The site on this LptE family protein from Cytophagales posed a problem of charge and shape. Its strands and loops were crowded with carboxylates, with only scattered nonpolar side chains between them. A helical binder had to pair those charges and satisfy exposed backbone groups while finding enough nonpolar surface to bury.

Target sequence: MSTTASTISISEFYNNADLGPANMGQTITNQLKNYFIQNSSLKVVAEEGELMLEGEITGFSLTPIAPVSTGNPEDINSASSTRLTITVKATYINTLDDKMSFKDKNFSFYKDFPNEINVADVEEQYTRQIFERIINDIFNASVANW

Starting minibinder, 78 residues: SLEELEKDERRFREALQDAQYHLEQAQQKEAEYAAQGGALGELGAAIYARRVRKLQGRFERLYRWQERLRERRRRIQQ

Computed backbone of the complex, before any changes:
């Protein structure tokens, strides 16, 4: 928990996933900076903040979701939905209290959608929605600490 | 299909460019912090040295991805 810190620097996250939009690192970085500006008293600085956050996108995957039986024969199929999962690994350094730091902590979230949706049409929107939850989790793990 | 392959080839080129950019930036930042010295310089250099190592691993995966794309194209052209 940072109780006396006033500044945070957020290094640009980079894309280390084999799938997904190439610009995911820039996207999450911009969303992170905005989130910290809007939800904390910390001043976001370019470098050498009292708090430091950096990381990478490590996973972008699409997996089938098991069908839900309704007893209706028309609902029988092997997968009715797809799950997009994104995984981010973040390192947070509290230079004022290193016990609050973490290294390479995994953060992951997902969005389920019907197979009728072509992921290419919604990929950017769904990525941003997943990042909202991941960013909230990073914020809570780092500076909110409750 | 050829259309799917060409889409994947574009995604590969974008991923390669992104990785090249971030590797160059990490190497530059590591050197800048190392030259600065002191506790903050050592901390910054360590952060970016670790990022350089991670990005080197990503280039290994990108190379394997490139080989898979070349094989897919060969199969389509047969």
């Amino acid at each position: 928990m940072s109780t006396t810190a006033s500044t945070i620097s957020i290094s640009e996250f980079y894309n280390n996933a084999d799938l997904g939009p190439a610009n995911m690192g820039q996207t999450i970085t911009n969303q992170l900076k905005n989130y910290f500006i809007q939800n904390s008293s910390l001043k976001v600085v370019a470098e050498e903040g009292e708090l430091m956050l950096e990381g990478e996108i490590t996973g972008f995957s699409l997996t089938p979701i098991a069908p839900v039986s309704t007893g209706n024969p028309e609902d029988i199929n092997s997968a009715s939905s797809t799950r997009l999962t994104i995984t981010v690994k973040a390192t947070y350094i509290n230079t004022l209290d290193d016990k609050m730091s973490f290294k390479d902590k995994n953060f992951s979230f997902y969005k389920d959608f019907p197979n009728e949706i072509n992921v290419a049409d919604v990929e950017e929107q769904y990525t941003r929605q997943i990042f909202e939850r991941i960013i909230n989790d990073i914020f809570n793990a780092s500076v909110a600490n409750w | 299909s050829l259309e799917e392959l060409e889409k994947d080839e574009r995604r590969f080129r974008e991923a390669l460019q992104d990785a090249q950019y971030h590797l160059e930036q990490a190497q530059q930042k590591e050197a800048e912090y190392a030259a600065q010295g002191g506790a903050l310089g050592e901390l910054g250099a360590a952060i970016y040295a670790r990022r350089v190592r991670k990005l080197q691993g990503r280039f290994e995966r990108l190379y394997r991805w490139q080989e898979r794309l070349r094989e897919r194209r060969r199969r389509i052209q047969q």

Every structure and binding effect described here was computed, and none was measured. Substitutions always refer to the binder. Each candidate was compared with the baseline, the best design up to that point.

## Candidate 1

K7R+Q36R+G44L was predicted to strengthen binding and became the baseline. In helix 1, binder Gln36 had hydrogen bonded to target Glu48, and arginine turned this into a salt bridge. In helix 2, Leu44 reached target Glu48 and Met52, where glycine had made no steady contact. Binder Arg7 had no lasting partner, and Tyr33 lost its packing on target Glu48. Charge pairing and added burial were both plausible contributors.

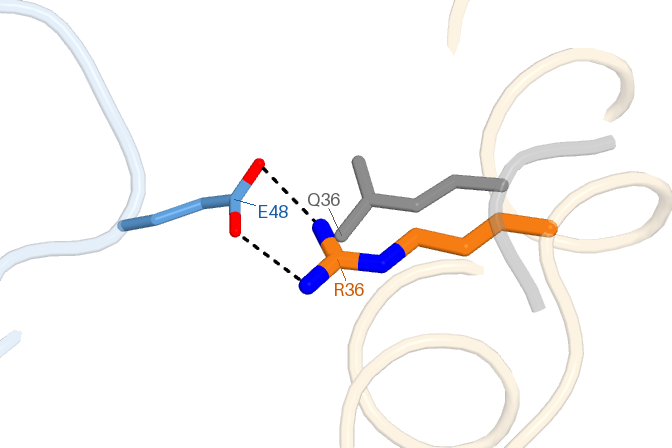
Q36R beside target Glu48, with the old side chain gray, the new one orange and target residues blue. In every panel, a dashed line is a polar contact in that particular model; the text goes by what most predictions agree on, which may be fewer bonds.

## Candidate 2

With E14F+Y33H+R36Y, all in helix 1, the modelled interaction got much weaker. Binder Tyr36 gave up the salt bridge to target Glu48, and Phe14 found no stable contact. His33 hydrogen bonded to target Glu48, whereas tyrosine had bonded to Glu47. The pose shifted, separating binder Arg11 from target Glu123 and binder His22 from target Glu12 and Tyr14. New contacts to target Glu48 apparently could not compensate.

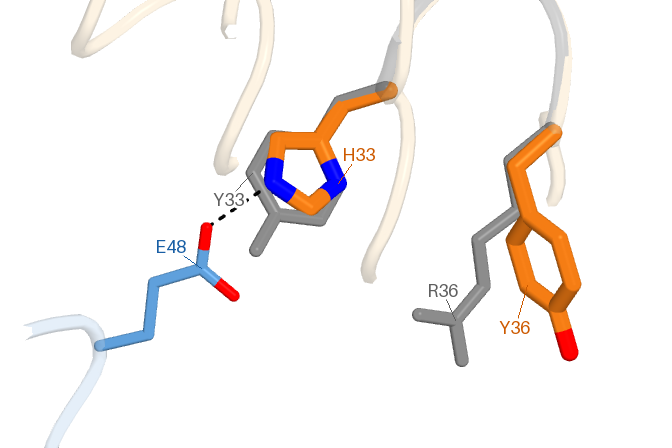
Y33H+R36Y near target Glu48, with the old binder laid onto the new pose.

## Candidate 3

E14M+A15M+R50K gave a predicted gain and was carried forward. In helix 1, where the old residues had only grazed target Ala22, both methionines packed against it, and Met15 also reached target Asp18 and Leu19. In helix 2, Lys50 kept the salt bridge to target Asp104 but dropped arginine's links to Glu54 and Thr91, along with its proximity to the like-charged Lys103. Better loop coverage or reduced repulsion may have outweighed the lost polar contacts.

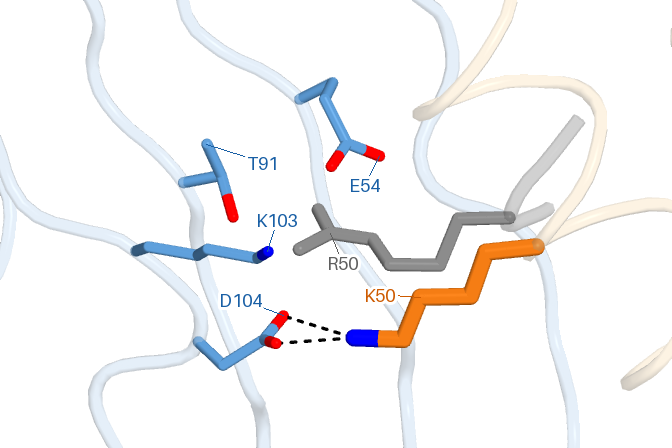
R50K among target Glu54, Thr91, Lys103 and Asp104.

## Candidate 4

H22R+R36Y+R58Y produced a large predicted loss, with no reliable placement of the binder. In the baseline, binder His22 had hydrogen bonded to target Glu12, and Arg36 had paired with target Glu48. Arg58, in helix 2, had bonded to the backbone of target Asn15 and Ala17. Tyrosine lacks arginine's charge and spread of hydrogen-bond donors, which may have mattered at either position.

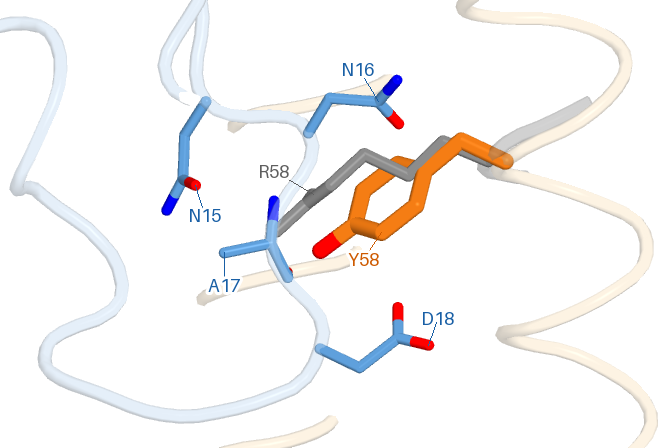
R58Y laid onto the earlier pose, beside target Asn15, Asn16, Ala17 and Asp18.

## Candidate 5

E4A+M14E+I47L left predicted binding about the same, so the baseline stayed. Binder position 4 had no steady contact as either residue. Glu14 only brushed target Ala22, and Leu47 in helix 2 traded isoleucine's packing on target Glu54 for glancing contacts. Binder Arg11 gained packing on target Gly20. These small changes seemed either to matter little or to cancel.

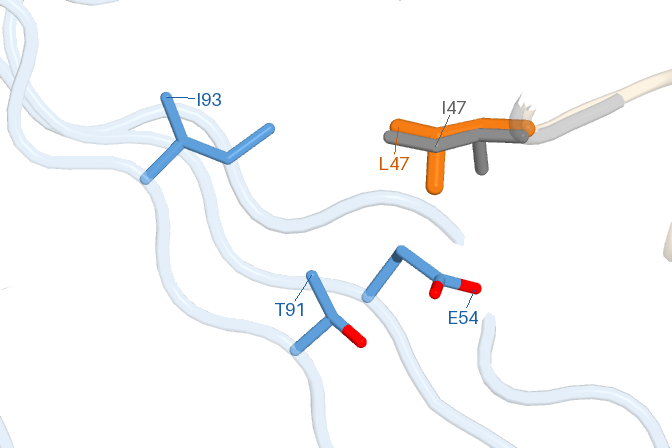
I47L near target Glu54, Thr91 and Ile93.

## Candidate 6

The modelled interaction got stronger with M15G+I47L+K54H, which became the baseline. In helix 2, Lys54 had paired with target Glu56 but sat near the positive Lys89. His54 hydrogen bonded to target Glu56 and Tyr14 and kept its packing on that ring, without the repulsion. Leu47 again made only light contact.

Gly15 surrendered methionine's packing, and binder Met14 loosened from target Ala22. However, binder Arg7 settled on target Ala120, and Arg11 on Gly20 and Pro21. Removing bulk may have let helix 1 seat differently, though neither that effect nor the histidine's was isolated.

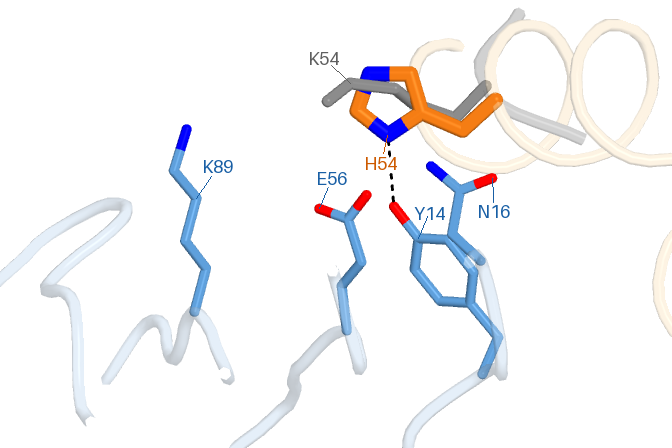
K54H among target Tyr14, Asn16, Glu56 and Lys89.

## Candidate 7

M14E+Q25L+R51F was predicted to weaken binding sharply. In helix 2, binder Arg51 had formed a salt bridge with target Glu54, hydrogen bonded to the Glu12 backbone and lain against Tyr14. Phenylalanine packed on target Tyr14 and Gly55 but could supply neither polar interaction. Contacts at binder positions 14 and 25 hardly changed, making the lost arginine the likeliest cause.

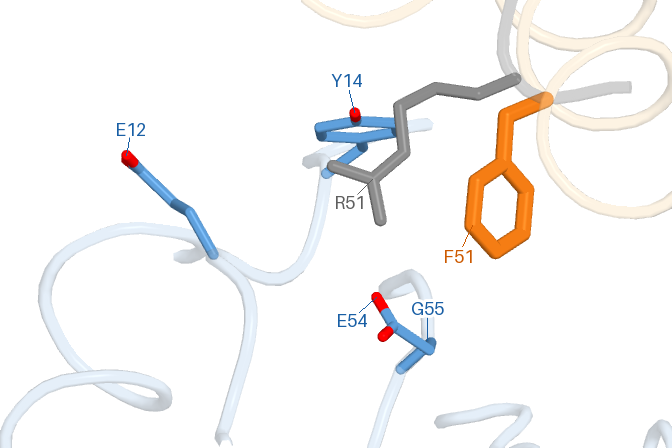
R51F beside target Glu12, Tyr14, Glu54 and Gly55.

## Candidate 8

For R7E+F12Y+R58N, the predicted loss was large, and no dependable pose emerged. In helix 1, binder Arg7 had rested on target Ala120 and Phe12 on target Leu19, and both became more awkward fits for nonpolar partners. Asparagine at position 58 could still donate hydrogen bonds, but was perhaps too short to reach the loop backbone that arginine had held.

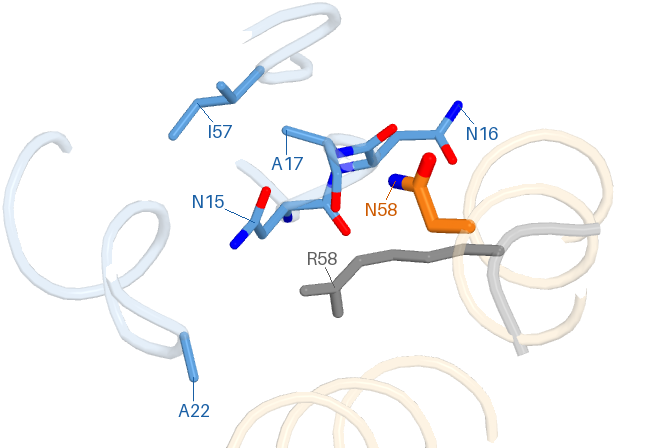
R58N laid onto the earlier pose, near target Asn15, Asn16, Ala17 and Ala22.

## Candidate 9

L44I+Y48Q+R51M, all in helix 2, made the modelled interaction far weaker and left the pose uncertain. Binder Leu44 had packed on target Met52, while Tyr48 had only skimmed target Ser11. Methionine offered much of Arg51's length without its charge or donors, which suggested that filling the space beside target Glu54 was insufficient.

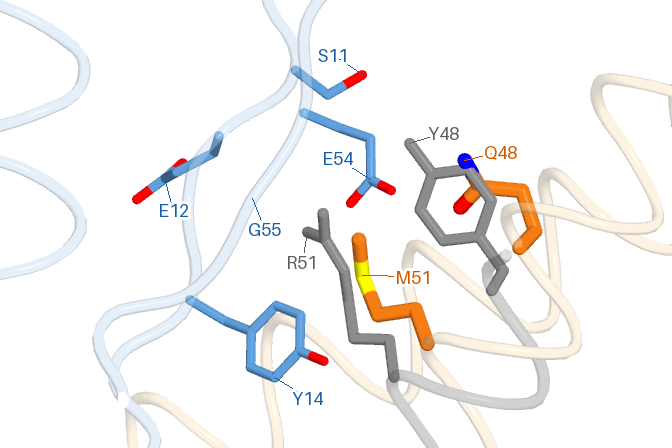
R51M+Y48Q near target Ser11, Glu12, Tyr14 and Glu54.

## Candidate 10

E32K+L43F+R51F brought a steep predicted loss. The binder could not be placed with confidence, so no new contacts could be read. Binder Glu32 in helix 1 had lacked a steady partner, and Leu43 in helix 2 had packed on target Ile93. A larger ring might have crowded that patch, but losing Arg51's polar bonds was also a plausible explanation.

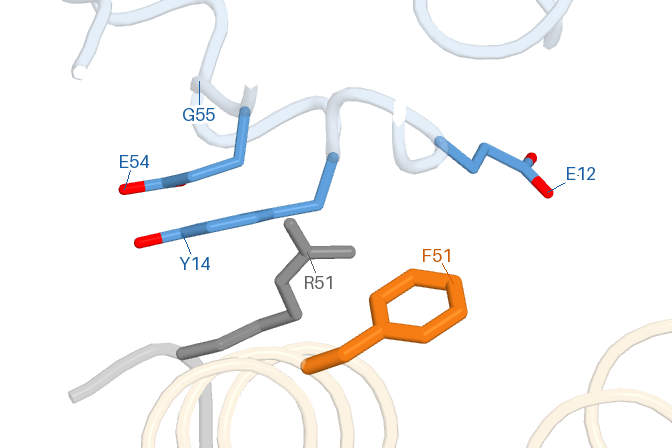
R51F with target Glu12, Tyr14, Glu54 and Gly55.

## Candidate 11

Predicted binding weakened greatly with E3A+A26N+R51F. In helix 1, Ala3 stayed clear of the target and Asn26 just reached target Tyr14. Phe51 packed on target Tyr14 and Glu54, leaving a nonpolar ring against the carboxylate that arginine had paired. Binder Arg7 and Arg11 also lost their packing, so the disturbance appeared to extend along the interface.

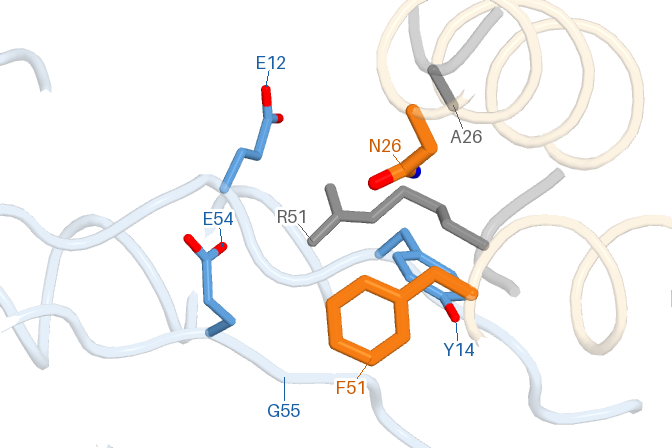
R51F+A26N near target Glu12, Tyr14, Glu54 and Gly55.

## Candidate 12

E32K+K50E+R51F left the modelled interaction much weaker, without a trustworthy pose. Binder Lys50 and Arg51 had paired with target Asp104 and Glu54, respectively. The substitutions reversed one charge and erased its neighbor, probably making this part of helix 2 a poor match for the acidic surface. The added lysine in helix 1 did not rescue it.

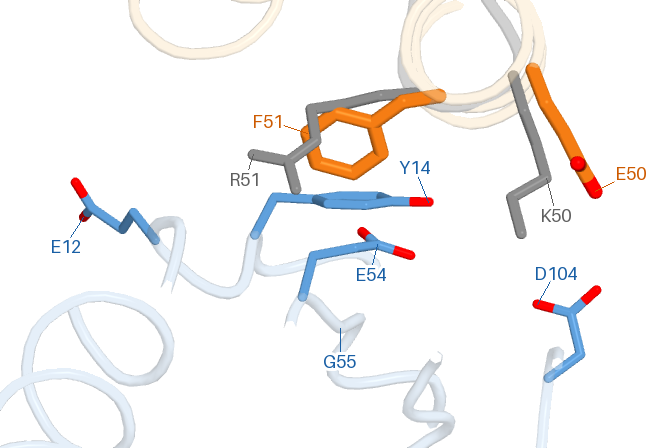
R51F+K50E laid onto the earlier pose, near target Glu12, Tyr14, Glu54 and Asp104.

## Candidate 13

Q28R+K50E+R51F was also predicted to weaken binding severely. Here a pose was obtained, with binder Glu50 close to target Asp104, so a likely repulsion replaced the salt bridge. Phe51 lay on target Tyr14 and Gly55 without arginine's polar bonds. In helix 1, Arg28 made no steady contact, like the glutamine before it, and binder Lys29 lost its pairing with target Glu47.

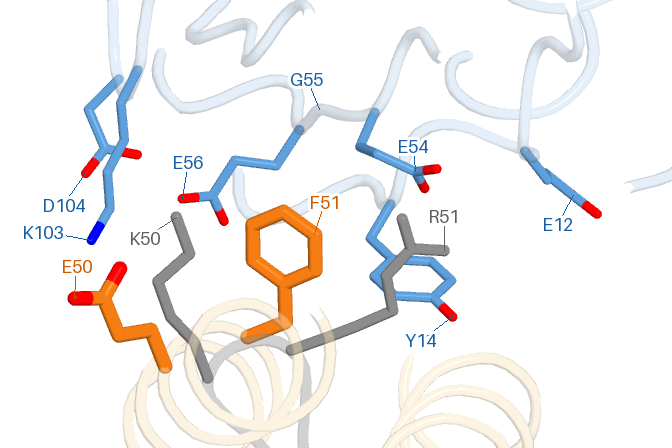
R51F+K50E among target Tyr14, Glu54, Gly55 and Asp104.

## Candidate 14

A large predicted loss followed F12Y+Y33D+Y48I. Binder Tyr12 no longer packed on target Leu19, perhaps because its hydroxyl suited that nonpolar contact poorly. Asp33 and Ile48 lost the tyrosines' light contacts, and the aspartate added negative charge in the region of target Glu47 and Glu48. Binder Arg7 and Arg11 also slipped from target Ala120 and Gly20.

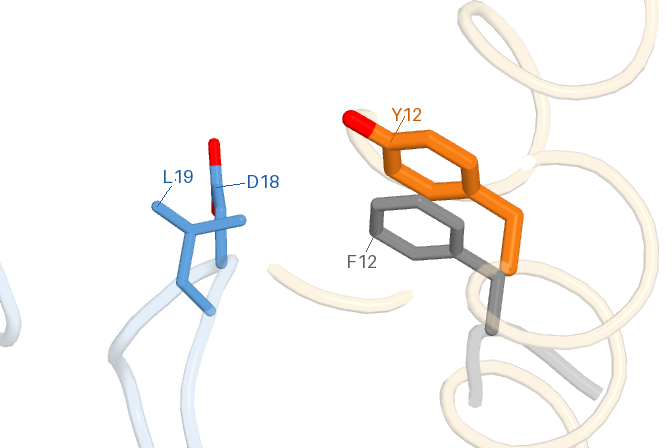
F12Y beside target Asp18 and Leu19.

## Candidate 15

With L55Y+R58E+L62I in helix 2, the modelled interaction became far weaker and no convincing pose remained. Binder Leu55 had packed on target Tyr14, and Leu62 on target Asp18. Glutamate could not replace Arg58 as a donor to the loop backbone, and it brought negative charge toward target Asp18. The reshaped packing residues may also have contributed.

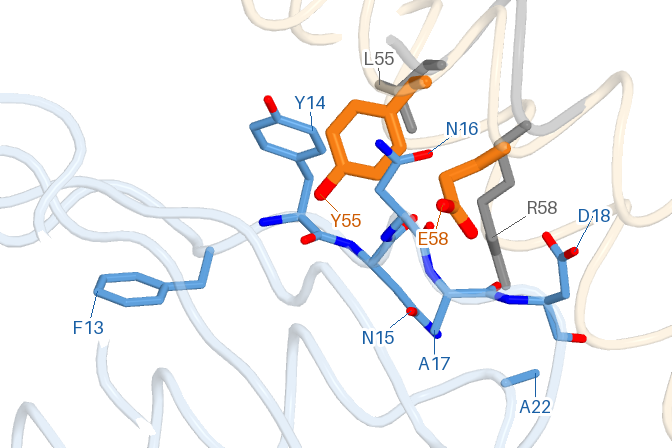
R58E+L55Y laid onto the earlier pose, along target Tyr14, Asn15, Asn16, Ala17 and Asp18.

## Candidate 16

M14Q+D18E+H22Y, in helix 1, was predicted to weaken binding greatly. The local contacts did not explain this: binder Gln14 packed on target Ala22, Glu18 gained a hydrogen bond to target Asn15, and Tyr22 kept the bond to target Glu12 while adding packing on Tyr14. Farther away, binder Arg7 left target Ala120, and Arg11 lost its bond to the Gly20 backbone and its packing on Pro21. Those distant losses may have dominated.

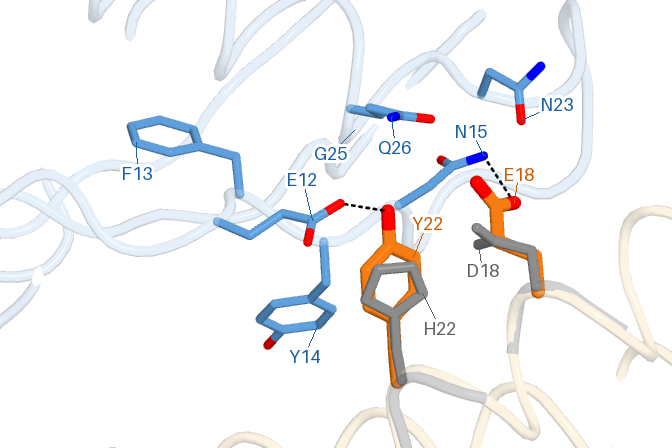
H22Y+D18E near target Glu12, Tyr14 and Asn15.

## Candidate 17

G15V+Y48Q+R58M resulted in a heavy predicted loss and an unresolved pose. Binder Gly15 and Tyr48 had been only lightly engaged, with target Ala22 and Ser11 respectively. Bulk alone was a doubtful explanation at position 15, which had earlier accommodated methionine. Met58 could not reproduce arginine's backbone hydrogen bonds, consistent with the other replacements there.

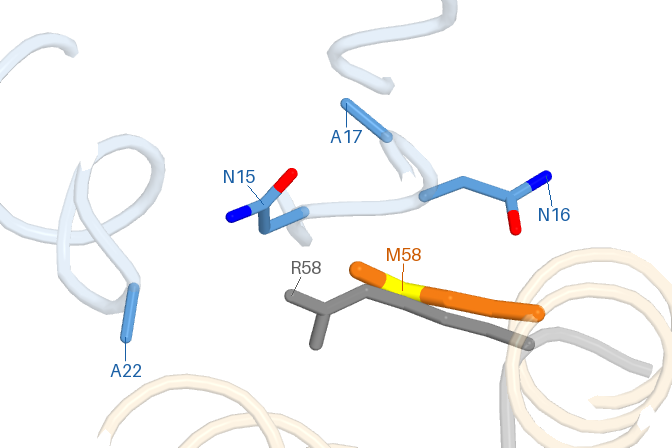
R58M laid onto the earlier pose, near target Asn15, Asn16, Ala17 and Ala22.

## Candidate 18

K29E+R51M+R61Y weakened the modelled interaction drastically, leaving no credible pose. Binder Lys29 in helix 1 had paired with target Glu47, and Arg51 with target Glu54. Arg61 in helix 2 had paired with target Asp18 and hydrogen bonded to Asn16. Stripping positive charge from across the binding face probably explained the loss, though the individual effects could not be separated.

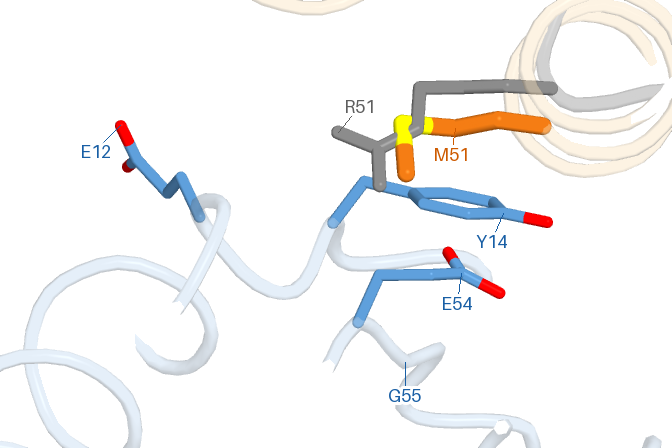
R51M laid onto the earlier pose, beside target Glu12, Tyr14, Glu54 and Gly55.

## The resulting design

Candidate 6 was the best overall, with a confidently modelled interface and far stronger predicted binding than the start. It carried K7R+E14M+A15G+Q36R+G44L+I47L+R50K+K54H.

Final sequence: SLEELERDERRFRMGLQDAQYHLEQAQQKEAEYAARGGALGELLAALYAKRVRHLQGRFERLYRWQERLRERRRRIQQ

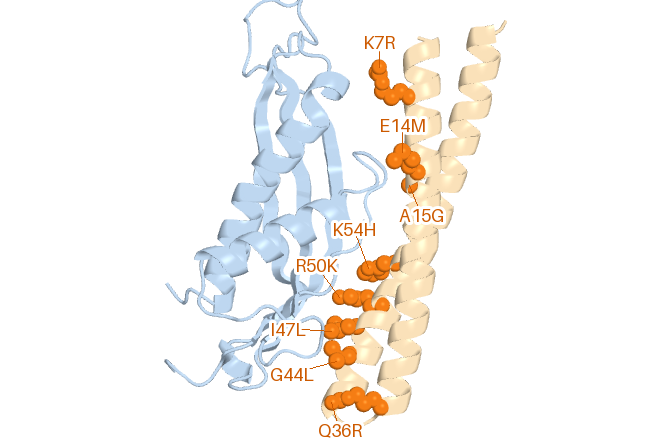
The whole final complex, with the target pale blue, the binder pale orange and side chains that differ from the start as orange spheres.

## What the target wanted

The predictions favored positive, hydrogen-bond-donating side chains aimed at the target's carboxylates and backbone. The strongest case was for binder Arg51, spanning target Glu12, Tyr14 and Glu54, and binder Arg58, holding the loop from target Asn15 to Ala17. Every candidate replacing either suffered a large predicted loss, although always alongside other substitutions. Binder Arg11, Lys29, Arg36, Lys50 and Arg61 supplied salt bridges to target Glu123, Glu47, Glu48, Asp104 and Asp18, respectively.

Positive charge was not favored everywhere. Near target Lys89, the best design used histidine at binder position 54 to bond with target Tyr14 and Glu56, while binder His22 bonded to target Glu12. Nonpolar side chains covered the remaining patches: binder Phe12 on target Leu19, Leu40 and Leu44 on Met52, Leu43 on Ile93, and Leu55 on Tyr14.

The predictions argued against swapping the anchoring arginines for aromatic or nonpolar residues, and against placing acids opposite the target's carboxylates. They also disfavored added local contacts that came at the cost of binder Arg7 and Arg11's hold on target Ala120, Gly20 and Pro21.